Client: Which surface of the target does the binder cover?

Consultant: The target is the ribosomal protein S18 acetylase RimI from Saccharopolyspora. The binder covers a helical face and a neighboring, highly polar loop flanked by strands. All structures and binding outcomes here come from computation, not measurement.

Client: These are the sequences.

Target: MRSDLVLRPAAGSDASGMAEVWLRSFTAALPTVRRAHTDDEVRSWFAHVVVPHSECWVAEESGELLGLLVLDGPELDQLYLDPPHRGRGLGDQLVDLAKRRRPDGLELWTFQVNEPARRFYERHGFTAVEHTDGHRNEEREPDVRYVWRP

Starting minibinder, 73 residues: VIVHPFEIGGKTYYLVIEINDPDDPHDYNNFMLYGRGDVDALEELDRLLEEAKAAGATPAELVELAREFAAAQ

Structure prediction before any mutation:
């Protein structure tokens, strides 16, 4: 079967769909983490902060957003897959794209309880360099700093 | 909508205010603060902005308060 999957830059019109992917993915992956923002605040965040001020990419197939990537300087700020579309190698494609866009290196935070994400980033050559008690993130949830160098 | 970026300690944060009527300075829904880093400072700013909103501050006054707060950090 030939895929019509596309990785493309996000436009302003993608902000709503990106927010919905984020909300579904966060809820599925992080049920024990108390979010700092309501659903509507997340939608506003994508529309007014993320998409206008960061380098954003979406994975799209047949008009449906399947995943998102947000880069802010050297920071891999967000990488989420819509839950029904996990297990298709989309995460691999998005992190490979991030490395191509940031050939000098990437850094990210992920929550310590997110073991699947930690295994995923470690598989892609990221190394844990700091564990925190979460005092510097809005959720106040323990997180870990990962770094990738080419 | 008003989007005001500001910096504390070299990190960028955002104050977002959703305006209902741009011609009525008191007709807005709420404000939101976004950012990672100095969350304690962000929580203090949130308290100051909530207090100002309760006292009838306009969006422009909230932006000025955030600007002054950031400059004092």
């Amino acid at each position: 079967m030939r895929s019509d999957l596309v990785l493309r830059p996000a436009a302003g019109s993608d902000a709503s769909g990106m927010a919905e992917v984020w909300l579904r993915s966060f809820t599925a992956a992080l049920p024990t983490v108390r979010r700092a923002h309501t659903d509507d605040e997340v939608r506003s965040w994508f529309a007014h902060v993320v998409v206008p001020h960061s380098e954003c990419w979406v994975a799209e197939e047949s008009g449906e957003l399947l995943g998102l990537l947000v880069l802010d300087g050297p920071e891999l700020d967000q990488l989420y897959l819509d839950p029904p579309h996990r297990g298709r190698g989309l995460g691999d494609q998005l992190v490979d794209l991030a490395k191509r866009r940031r050939p000098d290196g990437l850094e990210l935070w992920t929550f310590q309880v997110n073991e699947p994400a930690r295994r995923f980033y470690e598989r892609h050559g990221f190394t844990a360099v700091e564990h925190t008690d979460g005092h510097r993130n809005e959720e106040r949830e323990p997180d870990v700093r990962y770094v990738w160098r080419p | 909508v008003i989007v005001h970026p500001f910096e504390i300690g070299g990190k960028t944060y955002y104050l977002v205010i959703e305006i209902n009527d741009p011609d009525d300075p008191h007709d807005y829904n709420n404000f939101m603060l976004y950012g990672r880093g100095d969350v304690d400072a962000l929580e203090e700013l949130d308290r100051l902005l909530e207090e100002a909103k309760a006292a009838g501050a306009t969006p422009a006054e909230l932006v000025e308060l955030a600007r002054e707060f950031a400059a004092a950090q």

Each mutant builds on the baseline, the best design so far. What about mutating the binder's tyrosine 34 to phenylalanine? This loop residue rests on the target's His37, Trp45 and Val49 and hydrogen-bonds to the Glu41 backbone.

Consultant: Predicted affinity is much higher, making this the baseline. The ring stays against target His37 and Trp45, giving up Val49 and the hydrogen bond. The hydroxyl may fit poorly in this particular arrangement of the loop.

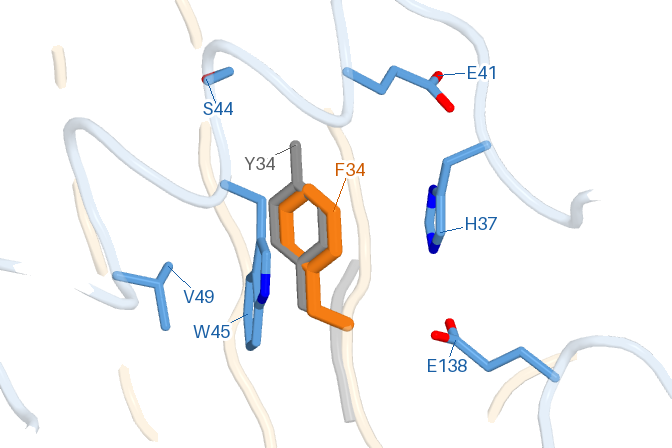
Tyrosine 34 to phenylalanine, with the old side chain gray, the new one orange, and target residues including His37, Trp45 and Val49 blue. Throughout, dashed lines are the polar contacts of just the one model drawn; the text follows the consensus of the predictions, so the two can differ.

Client: And methionine 32 to phenylalanine? It lies in the same loop, against the target's Glu41 and Ser44.

Consultant: This is expected to reduce affinity sharply, so methionine stays. Phenylalanine touches the same two residues, leaving the drop unexplained by contacts. A rigid ring may be harder to accommodate with the loop as it stands.

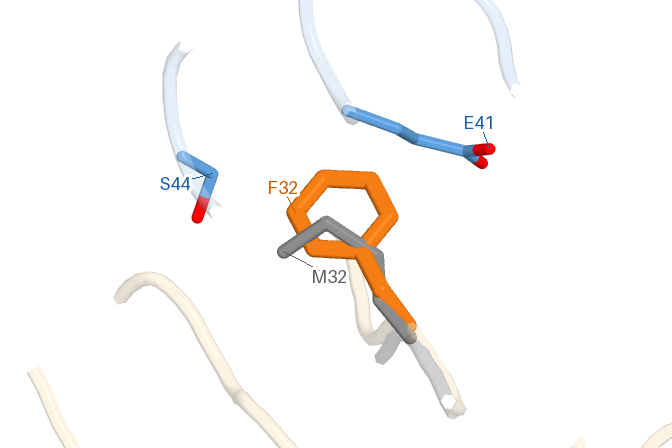
Methionine 32 to phenylalanine, beside target Glu41 and Ser44.

Client: Suppose methionine 32 to phenylalanine comes with leucine 33 to valine and glutamate 50 to arginine. Binder Leu33 grazes the target's His37 and Glu138, while Glu50, in a helix, has no lasting target contact.

Consultant: Together they give higher predicted affinity, and all three enter the baseline. The binder's contacts rearrange: Phe31 takes over target Glu41 and Ser44, Val33 meets target Trp45, and Phe34 moves to target Glu138. Phe32 only brushes target His37, and Arg50 stays clear. The new arrangement may accommodate Phe32, but no single mutation can be credited.

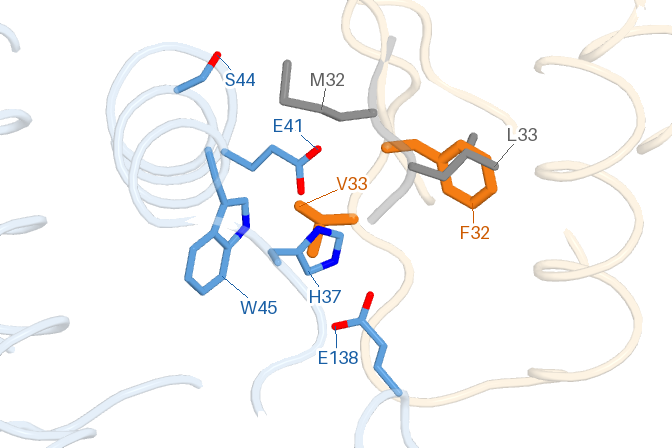
Leucine 33 to valine and methionine 32 to phenylalanine, with target His37, Glu41, Ser44, Trp45 and Glu138.

Client: What does asparagine 29 to proline do? This strand residue has no steady hold on the target.

Consultant: It is expected to reduce affinity and is dropped. Proline makes no contact either, but binder Phe32 displaces Phe31 and Val33 from the target helix. Its backbone constraint probably favors a poorer arrangement.

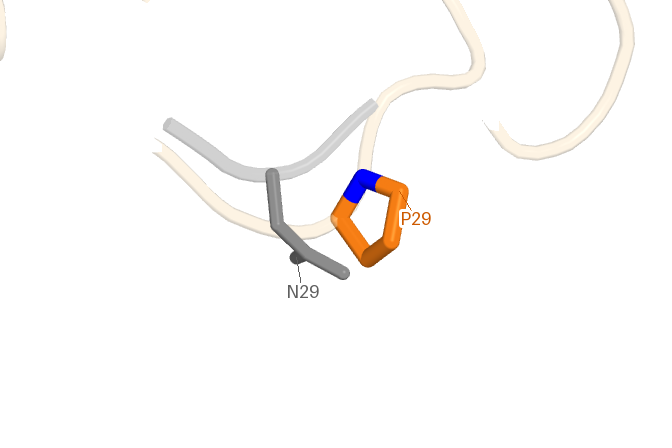
Asparagine 29 to proline, with no target residue near enough to draw.

Client: How about arginine 36 to serine? This loop residue lies against the target's Trp109, Arg136 and Asn137, and forms a salt bridge with its Asp143.

Consultant: Predicted affinity is far lower, so arginine remains. Serine makes no stable contact, and binder Phe31 and Val33 lose their hold on the helix. Arginine's reach and charge apparently outweigh any repulsion from target Arg136.

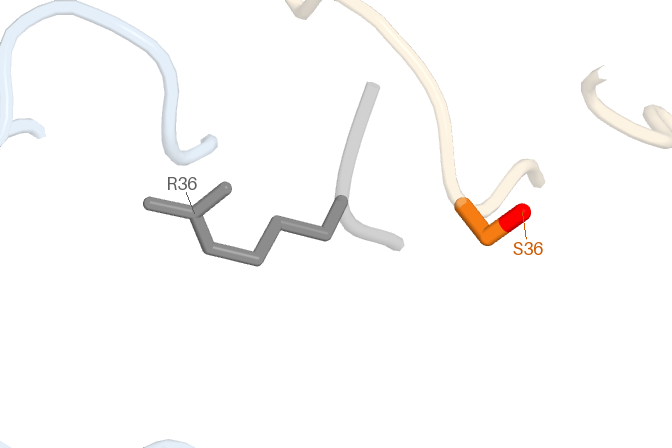
Arginine 36 to serine, with the old binder laid onto the new pose and no target residue close enough to draw.

Client: And arginine 36 to valine, replacing those same contacts with a hydrophobic side chain?

Consultant: That is expected to reduce affinity greatly, and the baseline stands. No reliable binding arrangement emerges. Valine is presumably too short, and it has no charge to pair with target Asp143.

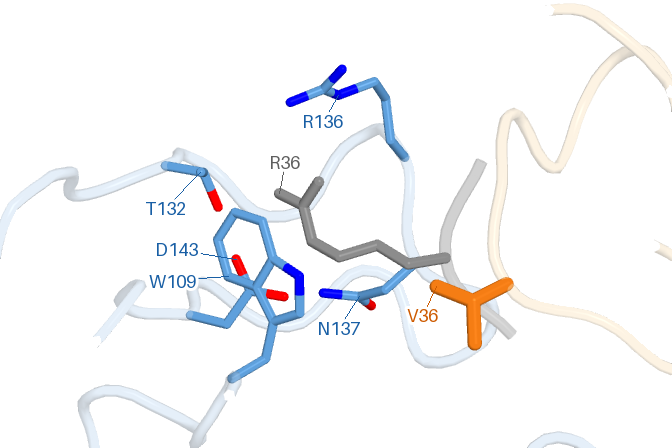
Arginine 36 to valine, with target Trp109, Arg136, Asn137 and Asp143.

Client: What about asparagine 30 to proline, another strand position without a lasting target contact?

Consultant: This mutation is expected to enhance affinity and joins the baseline. Proline stays off the target, but neighboring Phe31 gains target Trp45, while binder Val39 and Asp40 let go of target Arg140. A stiffer backbone here may position Phe31 better.

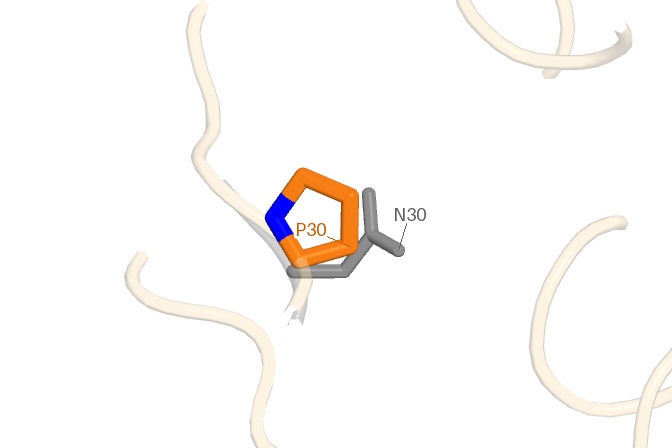
Asparagine 30 to proline, with no target residue within drawing range.

Client: Valine 1, at the binder's tip, rests on the target's His48. What happens with valine 1 to alanine?

Consultant: Predicted affinity is about the same, and valine is retained. Alanine still touches that histidine, so a small side chain seems sufficient.

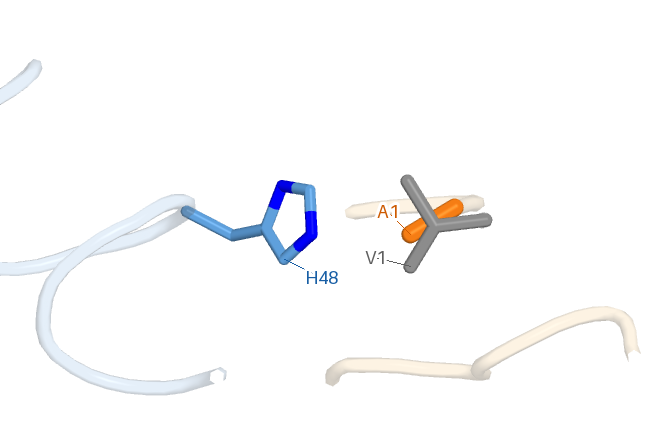
Valine 1 to alanine, next to target His48.

Client: And phenylalanine 31 to arginine? That strand residue sits on the target's Glu41, Ser44 and Trp45.

Consultant: The mutant has lower predicted affinity and is set aside. Arginine keeps target Glu41 and Ser44 but misses Trp45, and binder Phe32 loses its backbone hydrogen bond to target His37. Ring packing seems more useful here than a positive charge near the glutamate.

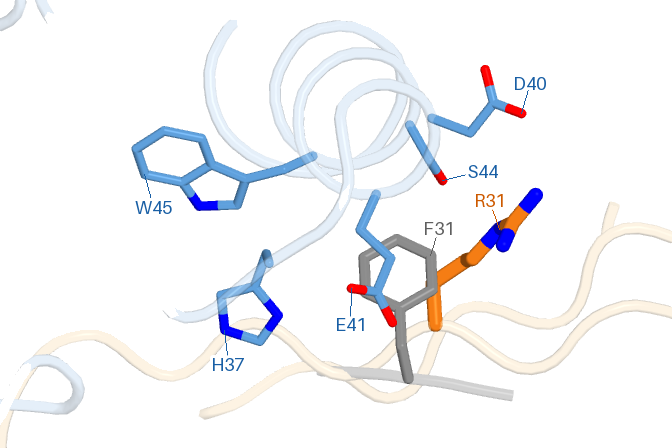
Phenylalanine 31 to arginine, with target His37, Glu41, Ser44 and Trp45.

Client: What about phenylalanine 34 to asparagine? It now leans on the target's Glu138 and hydrogen-bonds to it through the backbone.

Consultant: Predicted affinity is lower, so phenylalanine stays. Asparagine still touches target Glu138, but that bond disappears, along with those from binder Gly35 to target Glu138 and binder Phe32 to target His37. A ring probably helps hold the loop in shape for backbone pairing.

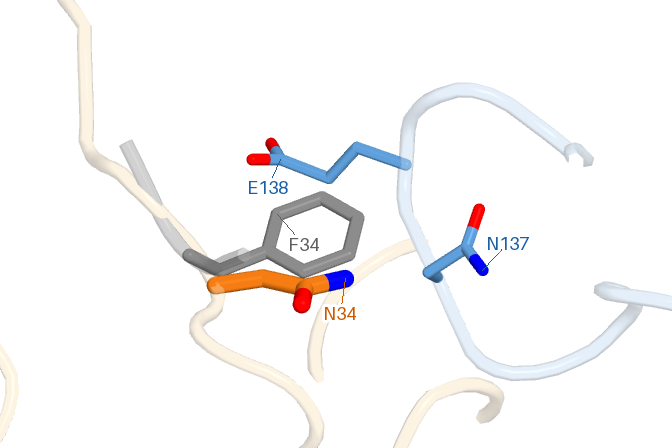
Phenylalanine 34 to asparagine, beside target Asn137 and Glu138.

Client: Consider tyrosine 14 to glutamine, arginine 36 to valine and valine 39 to glycine together. Binder Tyr14, in a strand, covers target Val49 and His53; Arg36 holds target Trp109, Asn137 and Asp143; and Val39, in a helix, meets target Arg136 and Asn137.

Consultant: The combination is expected to reduce affinity severely and is discarded. The binder's placement becomes uncertain. Valine at 36 has that effect alone on an earlier baseline, so the other two mutations cannot be judged.

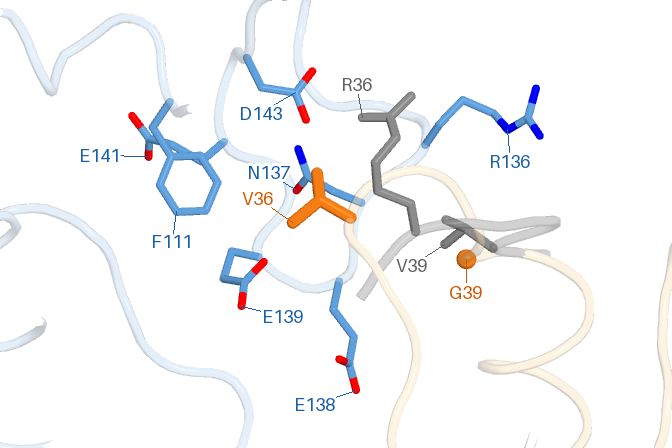
Arginine 36 to valine and valine 39 to glycine, laid onto the earlier pose, with target Arg136, Asn137, Glu138 and Asp143.

Client: How does aspartate 38 to tyrosine fare? This loop residue only skims the target's Arg136.

Consultant: Its predicted affinity is lower, and aspartate remains. Tyrosine also just skims the arginine, while binder Phe32 loses its bond to target His37. The contacts explain little, though removing a negative charge near an arginine might contribute.

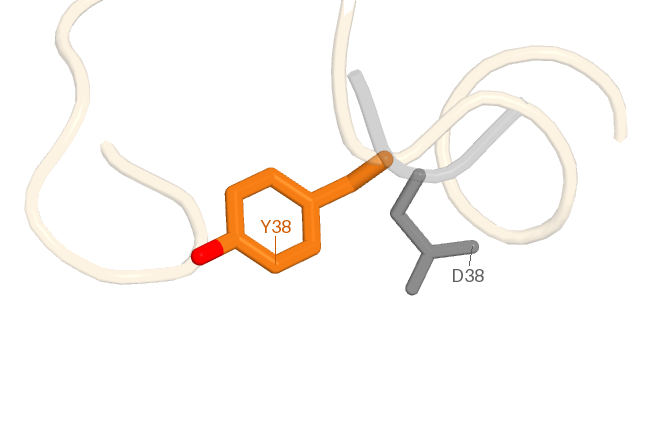
Aspartate 38 to tyrosine, with no target residue close enough to show.

Client: And valine 16 to tryptophan? From its strand, the valine hardly reaches the target's Ser44 and Val49.

Consultant: Tryptophan is expected to reduce affinity, leaving the baseline unchanged. It hydrogen-bonds to target Ser44 and lies against Trp45, His48 and Val49. However, binder Phe31 loses target Trp45, and binder Phe32 its bond to target His37. The bulky ring probably crowds out more valuable contacts.

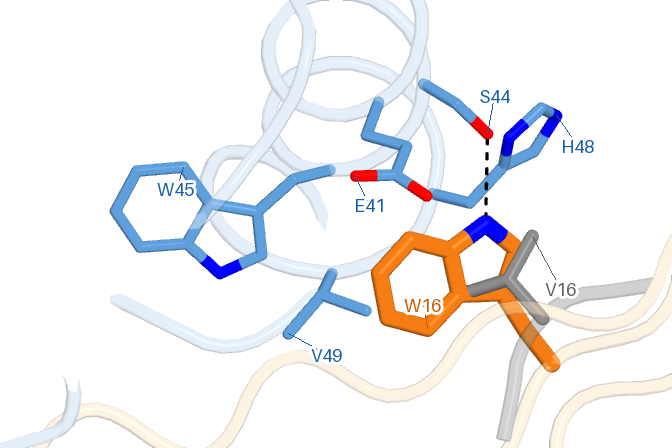
Valine 16 to tryptophan, with target Ser44, Trp45, His48 and Val49.

Client: What about phenylalanine 34 to tyrosine, restoring the original residue at a position now packed and backbone-bonded against the target's Glu138?

Consultant: Predicted affinity is essentially unchanged, and phenylalanine is kept. Tyrosine preserves both interactions. With the ring now away from the target helix, the hydroxyl seems to matter little.

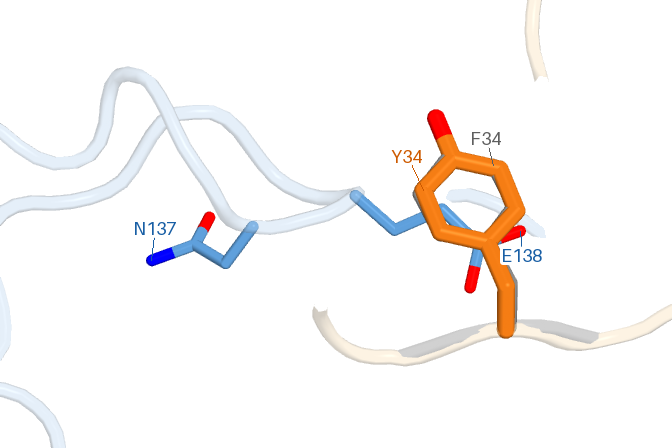
Phenylalanine 34 to tyrosine, beside target Asn137 and Glu138.

Client: And arginine 36 to isoleucine, where the arginine contacts the target's Trp109, Asn137 and Asp143?

Consultant: Predicted affinity is much lower, so arginine stays. Isoleucine finds no steady partner, binder Tyr14 leaves target His53, and binder Phe31 leaves target Glu41 and Ser44. As with serine and valine, losing the long, charged side chain seems to unsettle the wider interface.

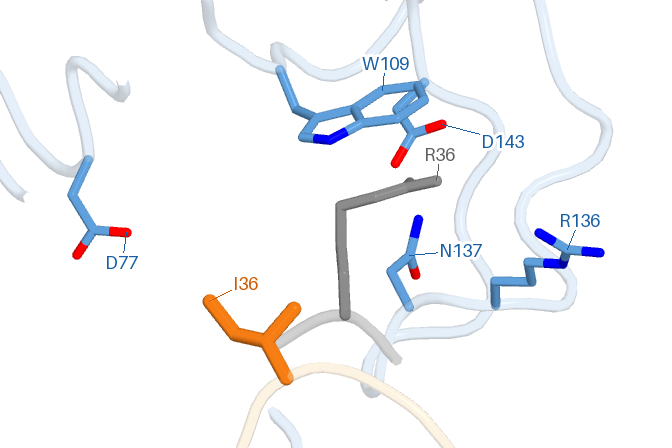
Arginine 36 to isoleucine, with target Trp109, Arg136, Asn137 and Asp143.

Client: What comes of valine 39 to tyrosine? The valine nestles against the target's Arg136 and Asn137.

Consultant: A large reduction in affinity is expected, and valine remains. Tyrosine contacts target Asn137 and Glu138, the binder shifts, and its Phe31 comes off the target helix. There is probably too little room for the ring.

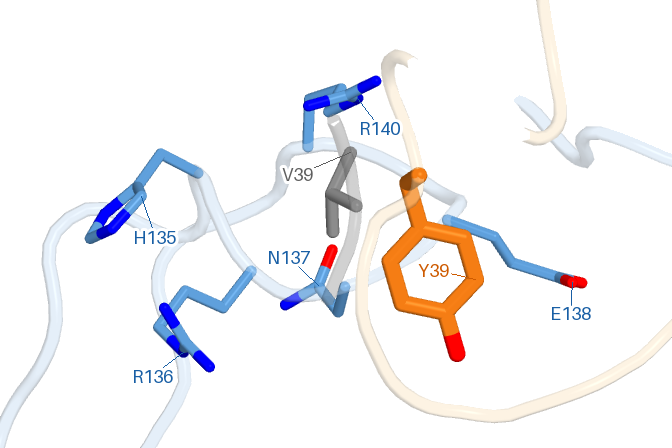
Valine 39 to tyrosine, with target Arg136, Asn137, Glu138 and Arg140.

Client: And glutamate 18 to asparagine? This strand residue touches and hydrogen-bonds to the target's Ser44.

Consultant: Predicted affinity holds about level, and glutamate is retained. Asparagine loses the packing but keeps the hydrogen bond, suggesting that the charge is dispensable.

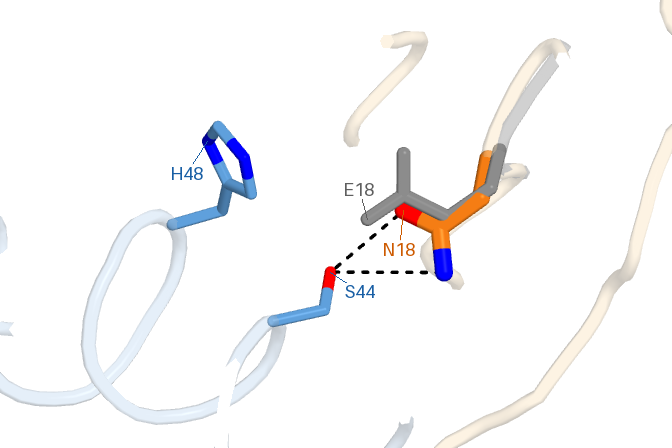
Glutamate 18 to asparagine, with target Ser44 and His48.

Client: Which design is best overall?

Consultant: The one carrying asparagine 30 to proline, methionine 32 to phenylalanine, leucine 33 to valine, tyrosine 34 to phenylalanine and glutamate 50 to arginine. Its predicted affinity is far higher than the starting design's, and its interface is modelled with confidence.

Final sequence: VIVHPFEIGGKTYYLVIEINDPDDPHDYNPFFVFGRGDVDALEELDRLLREAKAAGATPAELVELAREFAAAQ

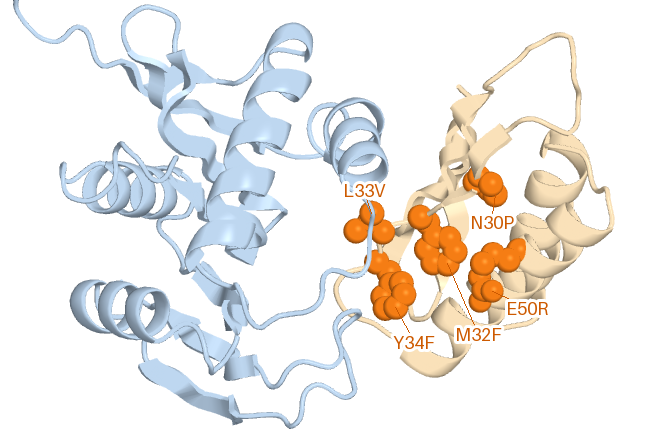
The final complex, with the target pale blue, the binder pale orange, and side chains that differ from the start as orange spheres.

Client: So what does this target want from a binder?

Consultant: Above all, the predictions favor arginine at binder position 36, reaching target Trp109 and Asp143. Around it, they favor a ring at 34 and compact valine at 39, with the backbone of binder residues 34, 35 and 37 hydrogen-bonding to target Glu138 and Arg136.

On the target helix, they favor the binder's Phe31 over Glu41, Ser44 and Trp45, with Pro30 just before it and Val33 sharing the tryptophan. Binder Tyr14 covers target Val49 and His53, and binder Glu43 pairs with target Arg140, though neither is tested alone. Binder position 1 tolerates alanine, and 18 tolerates asparagine.

The predictions argue against short, uncharged residues at binder position 36, large rings at 16, 38 or 39, arginine at 31, asparagine at 34 and proline at 29. They favor Phe32 only alongside its companion mutations.